# Tuning a nanobody against a Cytophagales transcriptional repressor

The target was a transcriptional repressor from Cytophagales, possibly a single domain of it. Its binding site combined a hydrophobic patch on helices with neighboring acidic loops.

Target sequence: MNTDKLVGDLLHAHGLRKTQIRVEIIQQFMESDFGLRASEIINSLKANHDRVTVYRALNSFEENGIIHKASEDANGVKYALCGNECSSDHHEDTHAHFVCDECQNTFCLDDVKIPQPKVSDELTVNQVTFTINGICKECKA

Starting nanobody: QVQLQESGGGLVQPGGSLRLSCAASGTGYGFNIYGWYRQAPGKERELVASILDSTNQNYAESVEGRFTISRDNVKNTLYLQMNSLKPEDTAMYYCRDFSRKSWGQGTQVTVSS

Modelled complex:
């Protein structure tokens, strides 16, 4: 089943012009069970695109509420598709992310809610992240 | 937390109809892409329908014209209307929010002569 039209409509709804690279990247996220790094996306693209083009697309998707940062380590950022809570004016992540220390797969823990810290009204909270590092079911076996 | 729960499966004769439901608790369906998958015994899970909104749907060739995907943002519910059912439609049916990475237990649809 071809999702090209639906991805194009998603891009338009988020204020972005449809391009081949944007469609391909979003399709990668739709097909993956896990969060993705830019390097994984580059390696899976059908067309040969340079790294700068991929990073620009990812930044544009994050700014427009299509993806969010799921984790970040020394090897870079992993991204995941946003749920209903991501908007153009801020990215509220209402669930935790799990990172497997063995296979590096990163996925959402929808059942684990992020505690919302109560901070002074003098502070502006832009982001709260909650990452659990451990060994996933597949790697424990 | 938000979870997706499938219902509406059952046993039906060829040519019959069923409507599957997928309820989401909490916030409603936004601009995300949602879909229905099915998996027959011994086969790979396949995407049969997907939806962004009321005007943006896509269907597998095997179900086009017979199945209709829809969403009700007031009830926070995704539907799959299945008409003119065939024995080859027998499968476990799952709904998916493409921003979520888990699968539910699904709802069984059995079409038997």
């Amino acid at each position: 089943m071809n999702t090209d039209k639906l991805v194009g409509d998603l891009l338009h709804a988020h204020g972005l012009r449809k391009t081949q690279i944007r469609v391909e990247i979003i399709q990668q996220f739709m097909e993956s069970d896990f969060g993705l790094r830019a390097s994984e996306i580059i390696n899976s693209l059908k067309a040969n695109h340079d790294r700068v083009t991929v990073y620009r697309a990812l930044n544009s998707f994050e700014e427009n509420g299509i993806i969010h940062k799921a984790s970040e380590d020394a090897n870079g950022v992993k991204y995941a598709l946003c749920g209903n809570e991501c908007s153009s004016d801020h990215h509220e992540d209402t669930h935790a992310h799990f990172v497997c220390d063995e296979c590096q797969n990163t996925f959402c823990l929808d059942d684990v809610k992020i505690p919302q810290p109560k901070v002074s009204d003098e502070l502006t909270v832009n982001q709260v992240t909650f990452t659990i590092n451990g060994i996933c079911k597949e790697c424990k076996a | 937390q938000v979870q997706l729960q499938e219902s509406g499966g059952g046993l039906v004769q060829p040519g019959g109809s069923l409507r599957l439901s997928c309820a989401a608790s909490g916030t409603g369906y936004g601009f995300n892409i949602y879909g229905w998958y099915r998996q027959a015994p011994g086969k790979e899970r396949e995407l049969v329908a997907s939806i962004l909104d009321s005007t943006n749907q896509n269907y597998a060739e095997s179900v086009e014209g017979r199945f209709t995907i829809s969403r009700d943002n007031v009830k926070n519910t995704l539907y799959l209307q299945m008409n003119s059912l065939k024995p080859e439609d027998t499968a476990m049916y799952y709904c998916r929010d493409f921003s979520r990475k888990s699968w539910g237990q699904g709802t069984q649809v059995t079409v038997s002569s």

Numbering is sequential along each chain and follows no antibody scheme. Initially, binder I33, L52 and F98 covered target L6, L10 and M30, while binder R96 and R100 formed salt bridges with target D33 and D110, respectively. All structures and binding outcomes here were predicted by computation, and none was measured. Each step was compared with the reference, the best design up to that point.

## 1. I33W/F98M

The swaps I33W/F98M were predicted to be deleterious. In the reference, I33 in CDR1 lay against target L6 and L10, and F98 in CDR3 against target M30. The variant could not be placed reliably on the target. Both positions stayed hydrophobic, so shape may have been the problem.

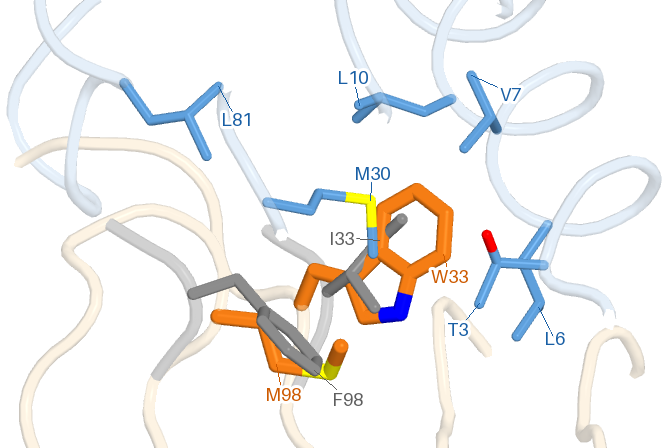
I33W/F98M laid onto the earlier pose, with old side chains gray, new ones orange and target residues, including L6, L10 and M30, blue. Each close-up shows one of several predicted models, with close polar atoms joined by dashes; the text goes by what most predictions agree on, which may be fewer bonds.

## 2. Y34W

Computed binding went down with Y34W in CDR1. The tyrosine had no consistent target contact, yet the variant lacked a convincing binding mode. The larger ring may have disturbed the nanobody's own packing.

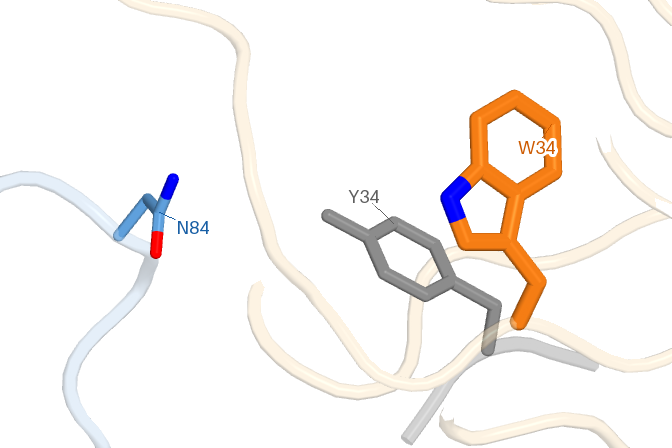
Y34W with target N84.

## 3. F31Y/S99V

F31Y/S99V was expected to enhance affinity and became the reference. In CDR1, F31 had only grazed target L10, whereas tyrosine rested against target A13 and N84. In CDR3, valine traded serine's hydrogen bond to the target C82 backbone for packing against that residue. Broader packing plausibly helped, but neither swap was tested alone.

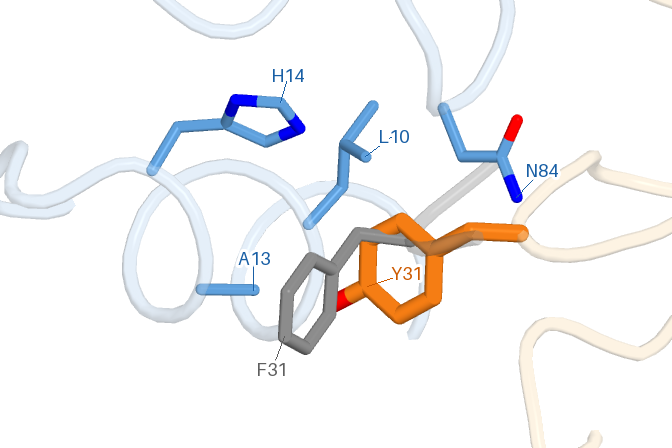
F31Y with target L10, A13, H14 and N84.

## 4. L52I/N58E

The predicted effect of L52I/N58E in CDR2 was strongly negative. Binder L52 had covered target L6, D9 and L10, and binder N58 had touched target M1. No dependable complex emerged for the variant. Altered branching at 52, or a new negative charge near target D9, could have been responsible.

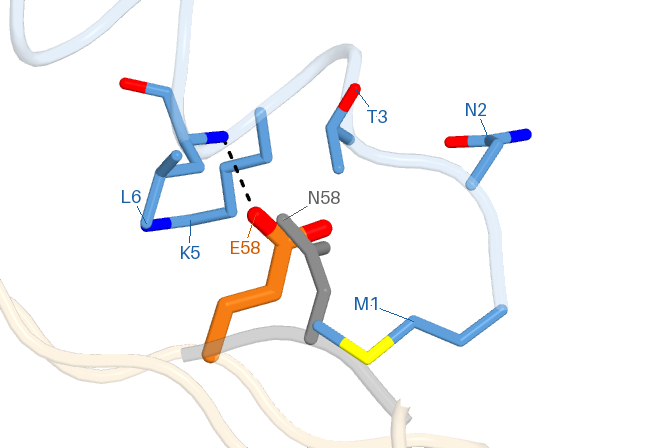
N58E with target M1, N2, T3, K5 and L6.

## 5. Y29W/K101R

With Y29W/K101R, computed binding fell sharply. Y29 in CDR1 had merely brushed target N84, but K101 in CDR3 had hydrogen-bonded to the backbone of target F29 and S32 and lain against D33. The variant's placement was uncertain. Arginine keeps the charge, but its broad guanidinium group may not fit where lysine's compact amine did.

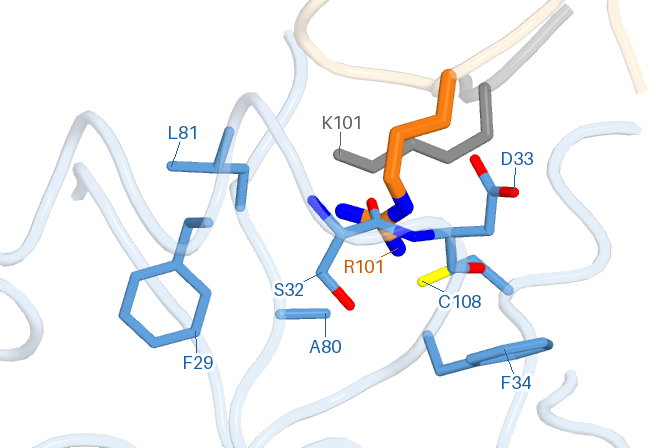
K101R with target residues including F29, S32, D33 and F34.

## 6. Q57Y/K101R

Q57Y/K101R was predicted to be highly deleterious. Q57 in CDR2 had made no lasting target contact, and again the model found no trustworthy arrangement. Two large losses sharing K101R suggested that lysine's backbone hydrogen bonds mattered, although neither step isolated that swap.

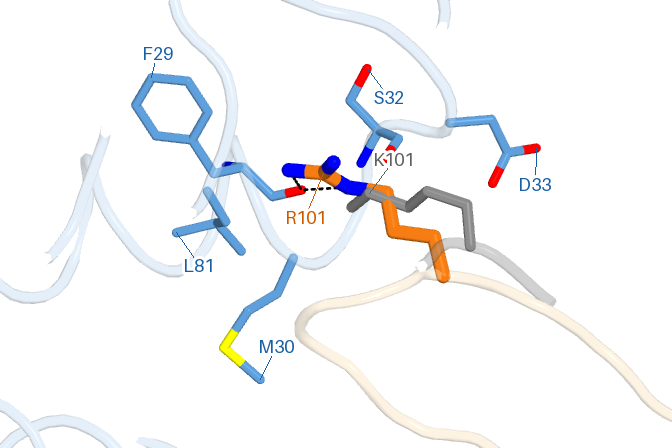
K101R with target F29, M30, S32, D33 and L81.

## 7. S50K

S50K in CDR2 was expected to reduce affinity greatly. The small serine had sat just within reach of target M1 and L6, and the variant could not be docked with confidence. A long, charged lysine probably found too little room beside these hydrophobic residues.

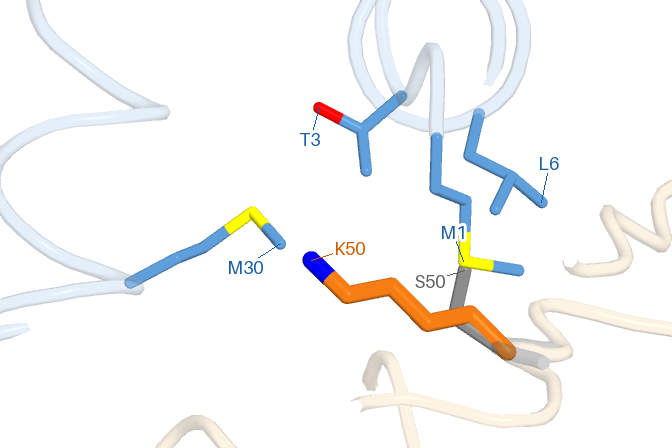
S50K with target M1, T3, L6 and M30.

## 8. T27N/V99M

T27N/V99M sent computed binding far down. T27 in CDR1 had skimmed target D110 and D111, while binder V99 had leaned on target C82. The variant had no reliable bound structure. Methionine may have been too long for valine's place, though T27N could also have contributed.

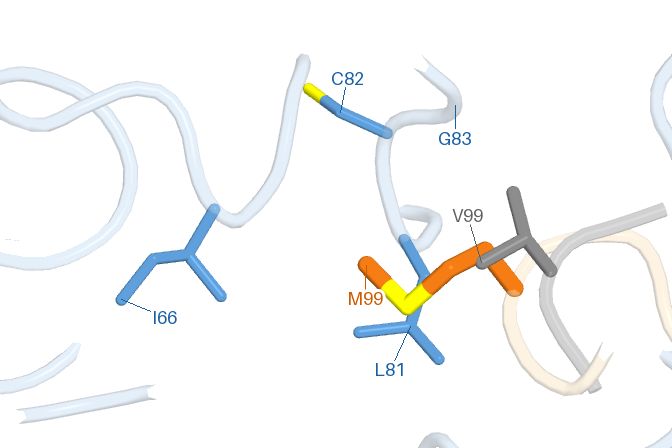
V99M with target I66, L81, C82 and G83.

## 9. I33V

I33V was predicted to be neutral, so the design from step 3 remained the reference. Valine preserved the contact with target L6, although binder L52 lost its own contact there. A slightly smaller branched side chain apparently sufficed.

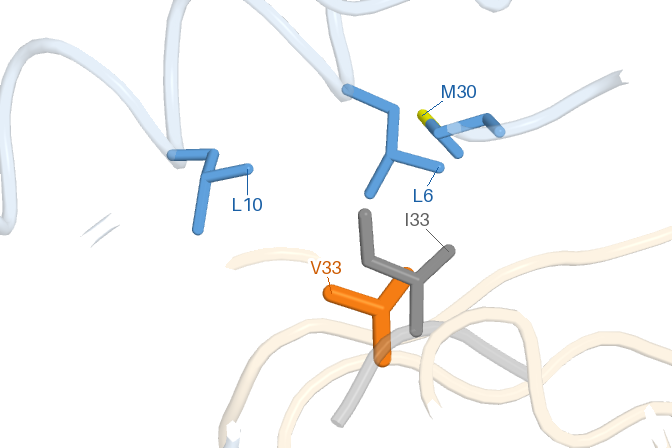
I33V with target L6, L10 and M30.

## 10. Y29S

Computed binding went up with Y29S, which was carried forward. Tyrosine had scarcely reached target N84, and serine had no regular partner, so local contacts did not explain the gain.

Elsewhere, binder N58 gained a hydrogen bond to target D9, binder R96 gained one to the target M30 backbone, and framework L47 met target T3. Binder L52 lost contact with target L6. Removing the ring may have let the nanobody settle differently.

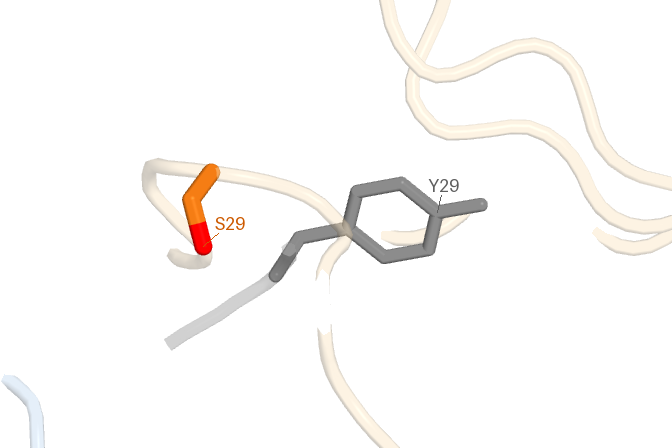
Y29S, with the old binder laid onto the new pose and no target residue near enough to draw.

## 11. N56Y/R100N

N56Y/R100N left computed binding about level and was not kept. At CDR2 position 56, tyrosine retained the contact with target D9 and added target H12. In CDR3, asparagine gave up arginine's salt bridges to target E85 and D110, and binder Q1 also lost a backbone hydrogen bond to target D111. Gains and losses may have cancelled, or neither may have mattered much.

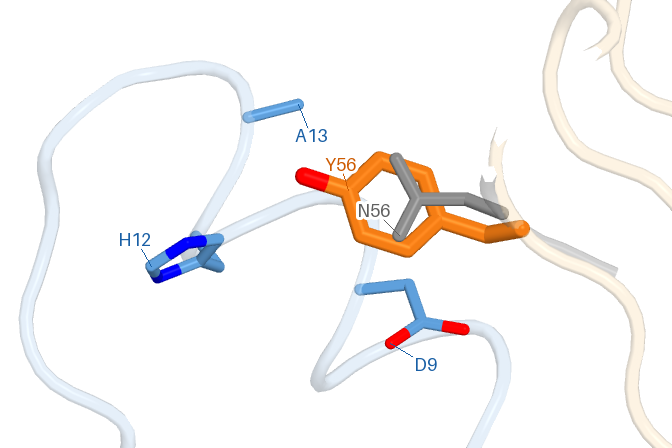
N56Y with target D9, H12 and A13.

## 12. N56E/N58Y

The pair N56E/N58Y was predicted to be beneficial and entered the reference. Like asparagine, Y58 contacted target M1 and K5 and hydrogen-bonded to D9, but it also packed against L6 and D9. Binder E56 brought a negative charge close to target D9, normally an unfavorable arrangement.

Meanwhile, binder Y31 left target N84 for L10, H14 and a hydrogen bond to the I66 backbone. Binder I33 and L47 lost contact with target L10 and T3, respectively.

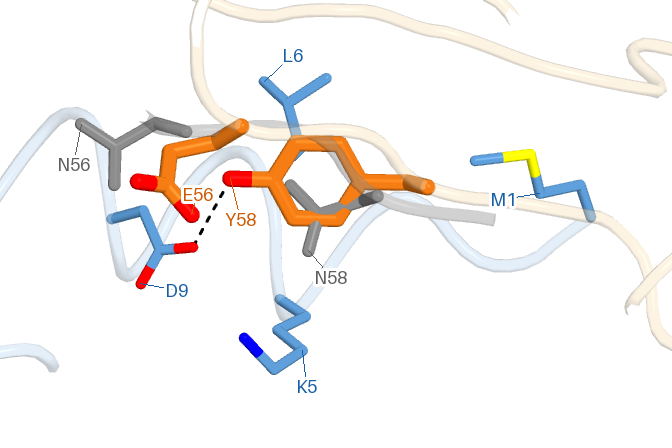
N56E/N58Y with target M1, K5, L6 and D9.

## 13. Y31I/Y58N

Y31I/Y58N was expected to hurt binding and was dropped. Binder I31 still touched target L10, H14 and I66. It lost tyrosine's hydrogen bond to I66 and its packing against C82, forming a backbone hydrogen bond with target C82 instead. Binder N58 kept target M1 and K5 but lost L6 and D9. Either swap could have caused the decline.

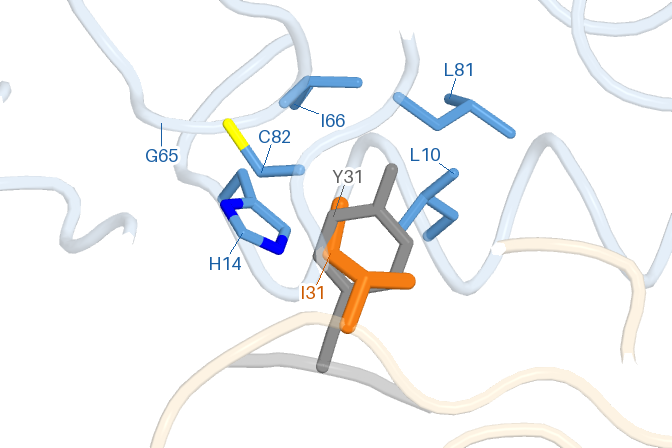
Y31I with target residues including L10, H14, I66 and C82.

## 14. Y58N

On its own, Y58N had a negative predicted effect. Asparagine touched target K5 and still hydrogen-bonded to D9, but no longer packed against M1, L6 or D9. This reversal suggested that tyrosine's advantage lay in its ring. It also meant that the previous decline could not safely be blamed on Y31I.

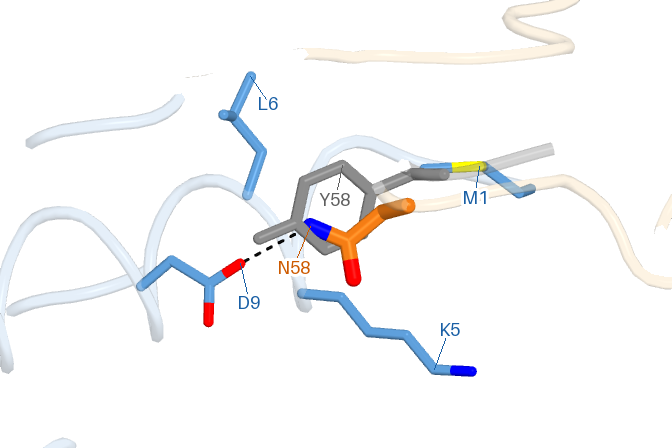
Y58N with target M1, K5, L6 and D9.

## 15. Y58W

Computed binding dropped steeply with Y58W. Tryptophan kept target L6 but exchanged M1, K5 and D9 for N2 and T3, hydrogen-bonding to the N2 backbone. An aromatic ring was apparently not enough: tyrosine's size and hydroxyl seemed to allow both close packing and the bond to target D9.

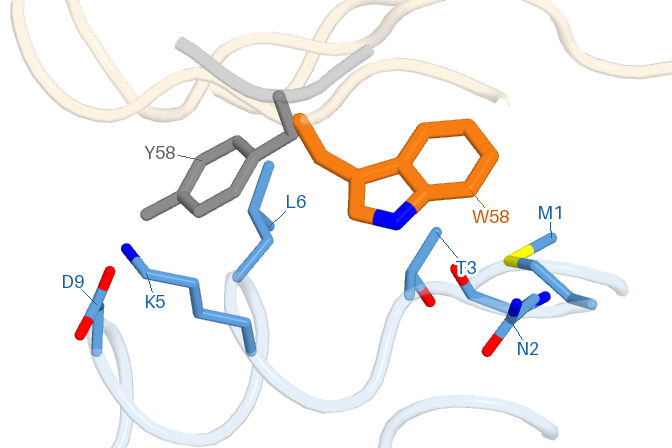
Y58W with target M1, N2, T3, K5, L6 and D9.

## The resulting design

The best design came from step 12 and carried Y29S/F31Y/N56E/N58Y/S99V. Its predicted binding was far better than that of the starting nanobody, with moderate confidence in the modeled interface.

Final sequence: QVQLQESGGGLVQPGGSLRLSCAASGTGSGYNIYGWYRQAPGKERELVASILDSTEQYYAESVEGRFTISRDNVKNTLYLQMNSLKPEDTAMYYCRDFVRKSWGQGTQVTVSS

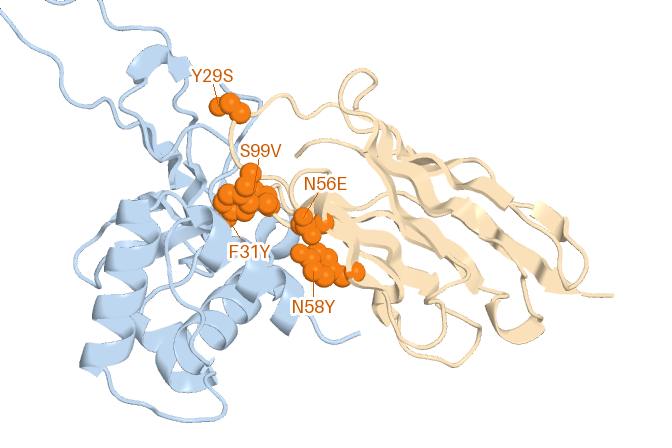
The final complex, with the target pale blue, the binder pale orange and side chains that differ from the start as orange spheres.

## What this target wants from a binder

The predictions most clearly favored tyrosine at binder position 58, against the target's N-terminal region and bonded to D9, and serine over tyrosine at 29. The favored design covered target L6, L10 and M30 with Y31, I33, L52 and F98, with valine tolerated at 33. Its V99 lay against target L81 and G83, and R96 and K101 supplied positive charge near target D33. The separate benefits of binder Y31, E56 and V99 were not established, and R100 was replaceable alongside N56Y.

The predictions disfavored tryptophan at binder positions 34 and 58, asparagine at 58 and lysine at 50. On the weaker evidence of paired swaps, they also argued against K101R, I33W/F98M, L52I/N58E and T27N/V99M.